The surface that this antibody Fv covered was formed mainly by two helical stretches of an HK97 gp10 family phage protein from Bacillota, one near each end of the chain. Together they presented a patch of aliphatic and aromatic side chains, flanked by aspartates and glutamates. All the structures and binding effects described here were computed, and none was measured.

Target sequence: MTDFEIDTRNLDVLKREIDDLQKLYPRQAKQMMARSGAKARTIVSRKARQLVKKKTGNYFKSIKRGKVWKDDDGVKVRVYSRAPHAHLLEYGHRIVDKAGNEHGFQEGFHVFDKASHEIESEWDDILEKEFERMLSKL

Starting Fv: VH: EVQLVESGAEVKKPGSSVKVSCKASGYNFKLYIMHWVRQAPGQGLEWMGGILPRIGLTYYAQKFQGRVTITADESTSTAYMELSSLRSEDTAVYYCARSGGFKHRYMDVWGQGTTVTVSS VL: QSALTQPASVSGSLGQSVTISCTGTSSDVGYLKYVSWYQQHPGKAPNLMIYETKRLSGVSNRFSGSKSGNTASLTISGLQAEDEADYYCSSALSLIRTVFGGGTKLTVL

A model of the two together, with the target as the first chain:
């Protein structure tokens, strides 16, 4: 099975600011990123409910915000799913009868792909709101 | 009404320091970035540095690193720029300007400018 | 040593259009998502006109901003005498760090 995730590393401007914040206020930077990731997870969950017609609680419950971590590239967070058949829901699958004959292709829903585009467009707003929240509590 | 009011003109000797103030009003001072931008006579705008007052996070342009200090006082809503070891080429108008957070990365309000003259 | 390159001067006749370019010259300013344009008349502080591609409220619709690849452009249509000024582009490199272009003097003929 392949994990499906949204990677925030491509937001270069955010890396530099969060890295400096991490050095000065490590607990607050981690909390800010965790809260921002939770909002990204909400976007993925909304896309899943909009696009996936055969609704099983296991798939929707499987969409999670990962732990916040730091490496040489900065402070990071992921949104992922490891549900059974998540690959088939994302990319689609061949339609095969019991005799093994292929009868077509069921197109995937591309939940994580579509959600990643929305997250990219909203990420500055999300981080700004969480950053302002953090600053108001200091 | 958002306003930035800078301190008055200064005449300084080479080797001395200058400290320009920028008093902010009409907005939540500690949540906006304050920038310092200078302009020598007949020259373009030159970013010197900036500060986020709530946490004291500062960055300086490489050209001024080691000579410039930018600070802020939340209690008076005032930012300061101090430039040391002054030379004649530091003669310029010094502006403060604010910008917002992650989404509002532009300088929407400017001070009137402070003329600093360094005479030999 | 500006990371943003602007022409030193441009000119146009009354009623015509002029375009001022702002080109990134390093990988840091290829991040022109946060470009902004400022107008400066002699003896005055700069005024924000355009942020990204949007006009600041109260700025004439004769001013427009656009972006293609690593170049941002400010277009002024229906040139008027009061448009004669210096124009600067700026790019946010991070939340705090910012860079200005060298500036463009607009002459209205």

Numbering is sequential along each chain. Binder residues are labelled heavy or light, and unlabelled residues belong to the target.

In the starting model, heavy F102 of CDR-H3 lay against target L14, D124, L127, E128 and F131, while heavy K103 and heavy R105 formed salt bridges with D125 and D124, respectively. CDR-H2 reached from D20 and Y25 to the target's C terminus, and CDR-L3 hydrogen-bonded to E17. Each variant was made from, and compared with, the best design so far, called the incumbent.

Variant 1, light Y31F+S94K, was predicted to diminish binding. Light Y31 in CDR-L1 had only grazed D12, whereas light S94 in CDR-L3 had hydrogen-bonded to E17. Lysine complements glutamate in charge, but it may have been too long for the serine's place. The variant could not be placed reliably on the target, so its contacts were unknown.

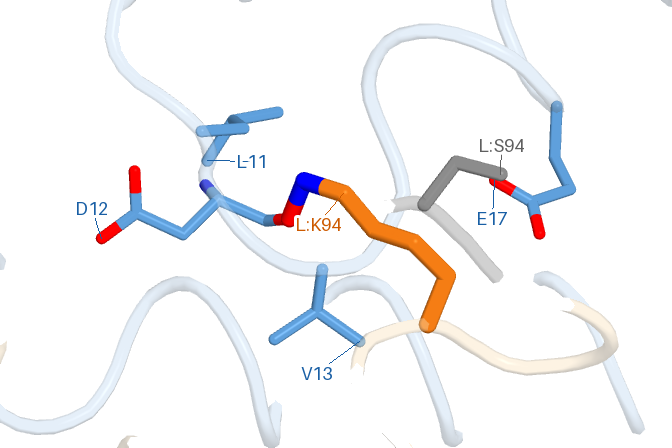
Light S94K is shown near target L11, D12, V13 and E17, with the old side chain gray, the new one orange and target residues blue. Only one of the repeated predictions is pictured each time, with dashes for its possible hydrogen bonds; only those that persist from model to model count as bonds in the text.

With variant 2, heavy H104R+Y106H and light Y31G+L93P, predicted affinity stayed about level, and the start remained the incumbent. The old side chains had at most brushed the target, and the new ones made no lasting contact. Elsewhere, heavy R105 and light K33 lost their salt bridges to D124, while light R97 no longer sat near the like charge of R16. Those effects may have offset each other.

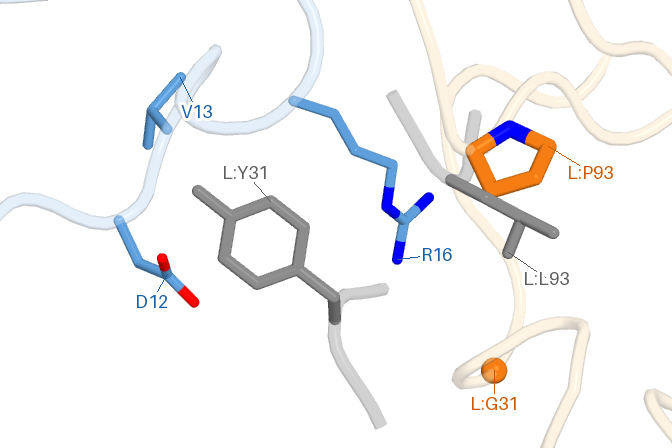
Light L93P+Y31G is shown with target D12, V13 and R16.

Variant 3 combined heavy L31F+R54F+F102Y with light L95K, and predicted affinity decreased. Heavy L31 had rested on L135, heavy R54 had hydrogen-bonded to the backbone of L135 and L138, and both heavy F102 and light L95 had touched F131. No dependable model of the complex emerged. Phenylalanine cannot make arginine's side-chain hydrogen bonds, and lysine would bring charge toward an apolar surface, but no single substitution could be blamed.

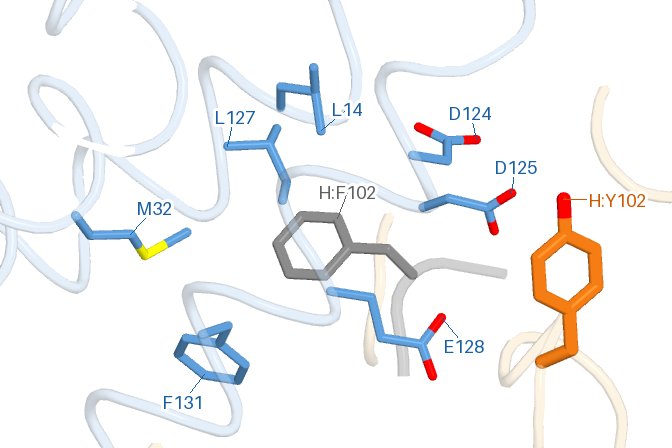
Heavy F102Y, laid onto the earlier design's pose, is shown among target L14, D124, L127, E128 and F131.

Heavy I55Y+L57A, variant 4, was predicted to weaken binding. In CDR-H2, heavy I55 had packed against Y25, and heavy L57 had skimmed D20 and L24. The variant's binding mode was uncertain. A rigid, bulky tyrosine may have fitted poorly beside Y25, or alanine may have left the edge of the interface too open.

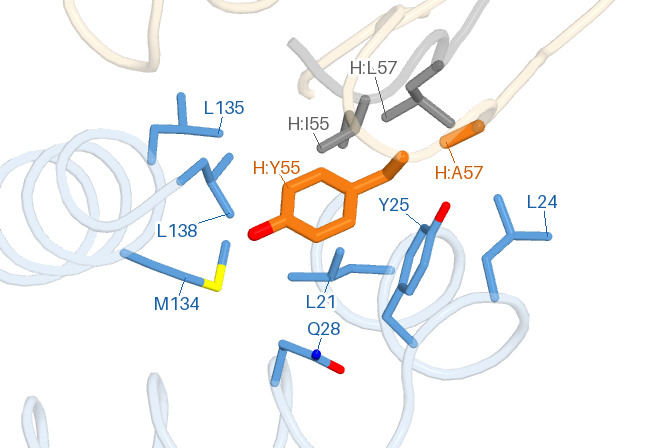
Heavy I55Y+L57A is shown near target L21, L24, Y25 and L135.

Variant 5, heavy I55L+H104R, left predicted binding essentially unchanged. Heavy L55 kept the contact with Y25 and also reached L21, F131 and L135. In CDR-H3, heavy R104 formed salt bridges with E128 and E132, where histidine had scarcely met E128. The chemistry looked suitable, so the contacts did not explain the lack of gain. Neither substitution was kept.

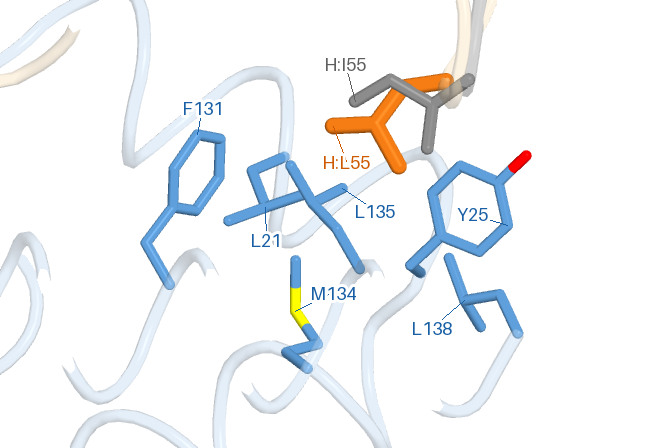
Heavy I55L is shown with target L21, Y25, F131 and L135.

Variant 6, heavy L52I with light R97I, was predicted to boost binding and became the incumbent. Light R97 in CDR-L3 had held a positive charge close to R16, whereas isoleucine packed against that residue, plausibly replacing repulsion with an apolar contact. Heavy I52 in CDR-H2 retained the leucine's contact with F131 and added L135. Nearby, heavy R105 gained a salt bridge to E128, although heavy F102 lost touch with L127. Either substitution, or both, could have supplied the gain.

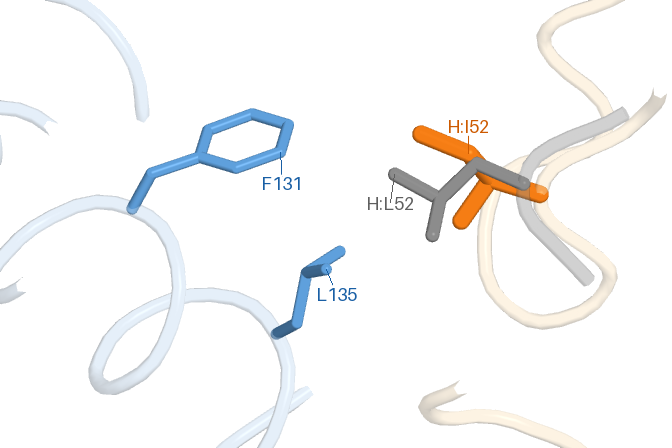
Heavy L52I is shown beside target F131 and L135.

In variant 7, light S94I+L95I, predicted affinity fell sharply. Light S94 had hydrogen-bonded to E17, while light L95 had packed against L14, E17 and F131 and used its backbone to bond with V13 and E17. The variant gave no trustworthy pose. Adjacent beta-branched side chains may have distorted a loop whose backbone lay close to the helix, and the serine hydroxyl was gone as well.

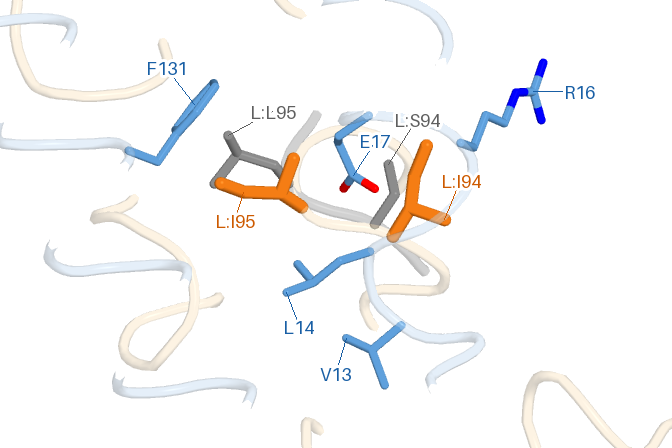
Light S94I+L95I is shown with target V13, L14, R16, E17 and F131.

Heavy L31T+F102K, variant 8, increased predicted affinity, and both substitutions were carried forward. Heavy T31 in CDR-H1 touched L135 and S136, just as leucine had. Heavy F102 had lain against E128, F131 and E132, but the lysine found no stable partner. The contacts therefore did not account for the improvement. Longer-range attraction to this acidic helix was one possibility.

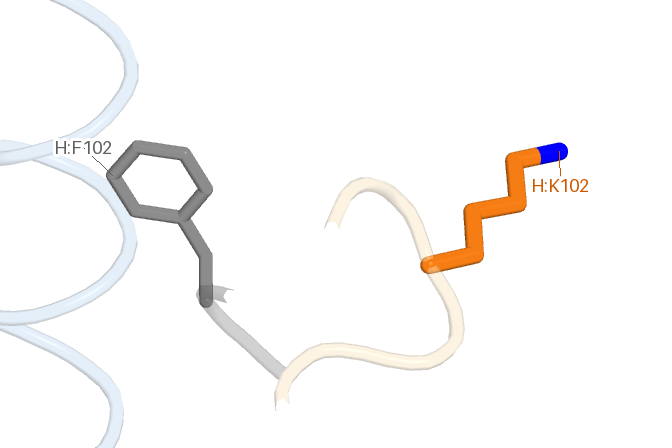
Heavy F102K is shown with the old binder laid onto the new pose and no target residue close enough to draw.

Variant 9, heavy I52L+R105I, was predicted to diminish binding. Leucine at heavy 52 touched F131 and L135 as isoleucine had. At heavy 105, isoleucine preserved the packing against V13 but gave up the salt bridge to E128. The missing charge seemed the likelier cause, though it was not tested alone, and new contacts elsewhere, including a backbone hydrogen bond between light L95 and V13, did not make up the difference.

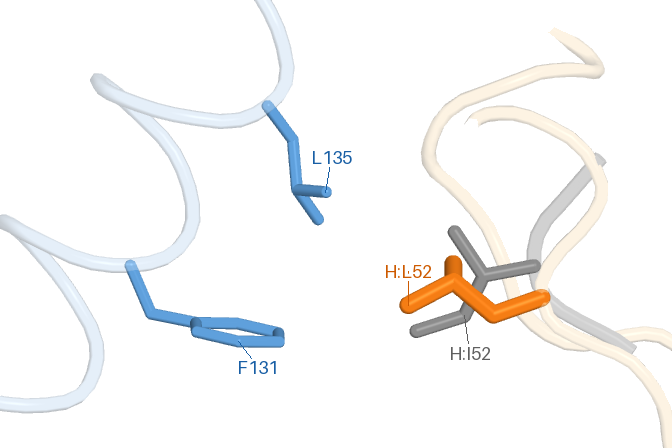
Heavy I52L is shown beside target F131 and L135.

For variant 10, heavy Y59K with light S94N, the prediction was a large loss of affinity. Heavy Y59 in CDR-H2 had lain along R16, E17 and D20, hydrogen-bonding to D20 and the R16 backbone, and light S94 had bonded to E17. The new contacts could not be modelled with confidence. Lysine offered a suitable charge for the acids, but probably could not replace the ring's broad surface, while asparagine added bulk next to E17.

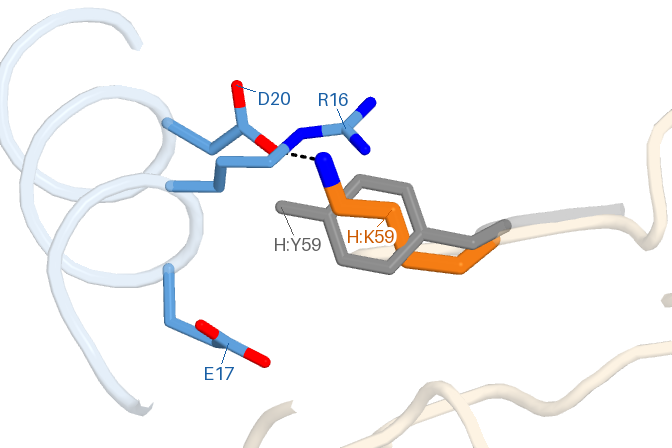
Heavy Y59K is shown with target R16, E17 and D20.

Variant 11 carried heavy T31F+R105D and light K33H+S94Y, and was predicted to diminish binding greatly. In the incumbent, heavy R105 had paired with E128 and light K33 with D12. Aspartate would be expected to repel E128, and a mostly neutral histidine to hold D12 less well. Large rings also replaced the small side chains beside L135 and E17. With no reliable pose, these liabilities could not be ranked.

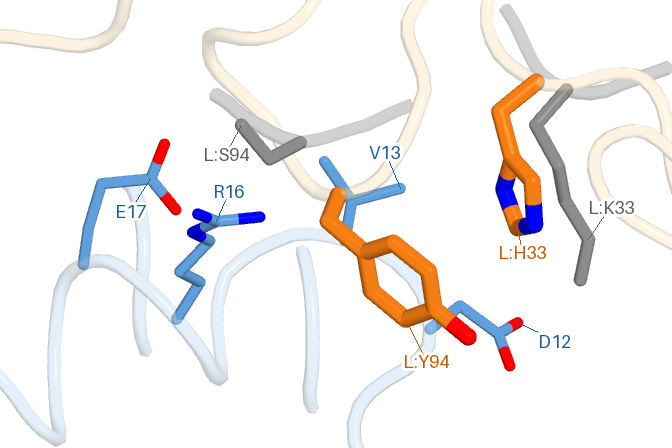
Light S94Y+K33H, laid onto the earlier design's pose, is shown near target D12, V13, R16 and E17.

Variant 12 carried heavy T31L+Y32H+K102F and light S94G; predicted affinity increased, making it the incumbent. The Fv shifted on the target. Where lysine had been unengaged, heavy F102 packed against I18, D124, L127, E128 and F131, and its backbone, like that of heavy G101, hydrogen-bonded to E128. Heavy L31 stayed on L135, and heavy 32 made no consistent contact before or after. Light G94 gave up the serine's hydrogen bond to E17 and only brushed the helix.

Because this variant reversed both substitutions of variant 8, it differed from variant 6 only by heavy Y32H and light S94G. That pair thus accounted for its predicted advantage over variant 6. Glycine may have let CDR-L3 settle differently against the helix, although an indirect effect of the histidine could not be excluded.

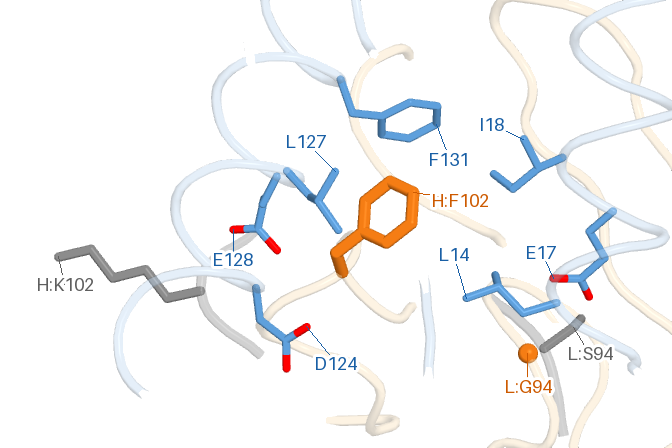
Heavy K102F and light S94G are shown with target L14, E17, I18, D124, L127, E128 and F131, the old binder laid onto the new pose.

Predicted affinity decreased steeply with variant 13, heavy G56I+Y59R+R105V and light I97Y. Heavy R59 formed salt bridges with E17 and D20, which tyrosine had also contacted, but brought its charge close to R16. Heavy V105 lost the arginine's salt bridge to D124. Light Y97 merely grazed R16, whereas isoleucine had packed against V13 and bonded to E17 through its backbone. Heavy 56 stayed out of contact. The pose moved and heavy F102 left I18, so the new salt bridges were apparently outweighed by losses across the interface.

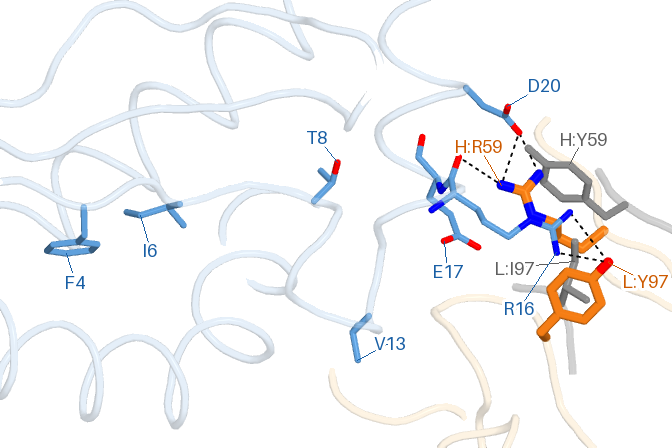
Heavy Y59R and light I97Y are shown near target V13, R16, E17 and D20.

Variant 14, heavy R54K+G101P+H104V with light G94S, was predicted to bind far more weakly. Heavy K54 still held L138 but lacked the arginine's hydrogen bond and packing with L135. Heavy G101 and heavy H104 had both hydrogen-bonded to E128, and neither replacement engaged the target, consistent with proline having no backbone NH and valine no polar side chain. Light S94 regained its bond to E17, but the Fv shifted and heavy F102 lost I18, D124 and L127. A loosened CDR-H3 was a plausible cause.

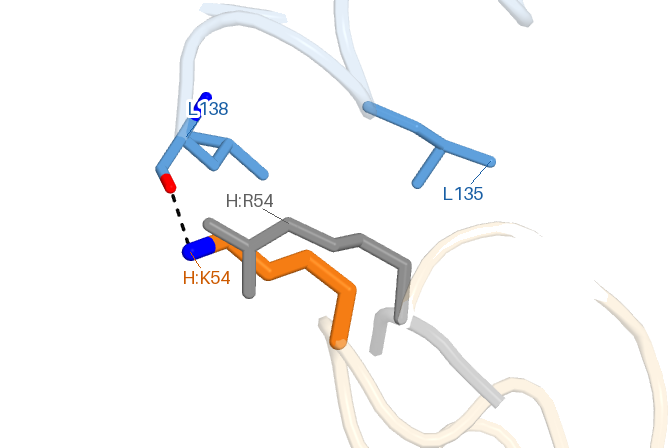
Heavy R54K is shown beside target L135 and L138.

The best design overall was variant 12, which differed from the start by heavy Y32H+L52I and light S94G+R97I. Its predicted binding was far better than that of the start, and its interface was modelled with moderate confidence.

Final Fv: VH: EVQLVESGAEVKKPGSSVKVSCKASGYNFKLHIMHWVRQAPGQGLEWMGGIIPRIGLTYYAQKFQGRVTITADESTSTAYMELSSLRSEDTAVYYCARSGGFKHRYMDVWGQGTTVTVSS VL: QSALTQPASVSGSLGQSVTISCTGTSSDVGYLKYVSWYQQHPGKAPNLMIYETKRLSGVSNRFSGSKSGNTASLTISGLQAEDEADYYCSSALGLIITVFGGGTKLTVL

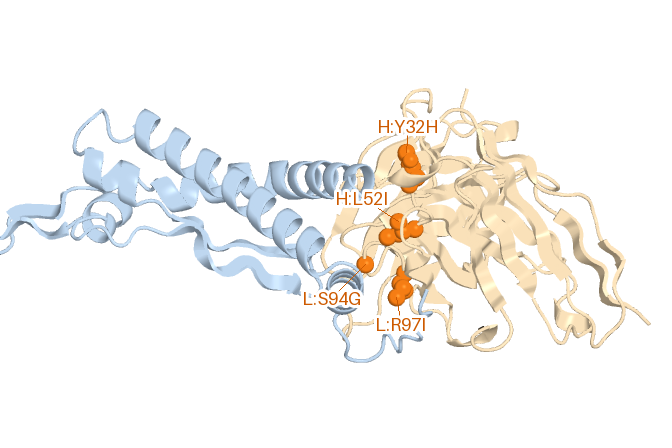
The whole final complex is shown with the target pale blue, the binder pale orange and the side chains that differ from the start as orange spheres.

Since substitutions always came in groups, the preferences at single positions remained inferences. Over the target's apolar patch, the predictions favored aliphatic side chains: heavy L31 and heavy I52 on L135, heavy I55 on Y25, heavy L57 on L24 and light L95 on F131. Heavy F102 spanned both helices in the best design, although lysine there, paired with threonine at heavy 31, also did well. Around the patch, they favored positive charge at heavy 103 and 105 facing D125 and D124, hydrogen bonds from CDR-H3 to E128, tyrosine at heavy 59 against D20, and arginine at heavy 54 for the C-terminal backbone. In CDR-L3, they favored a very small residue at light 94 and an uncharged aliphatic one at light 97, with the loop's backbone bonding to E17. They argued against anything larger than serine at light 94, against removing the arginine at heavy 105, and against positive charge near R16, however inviting the neighbouring acids looked.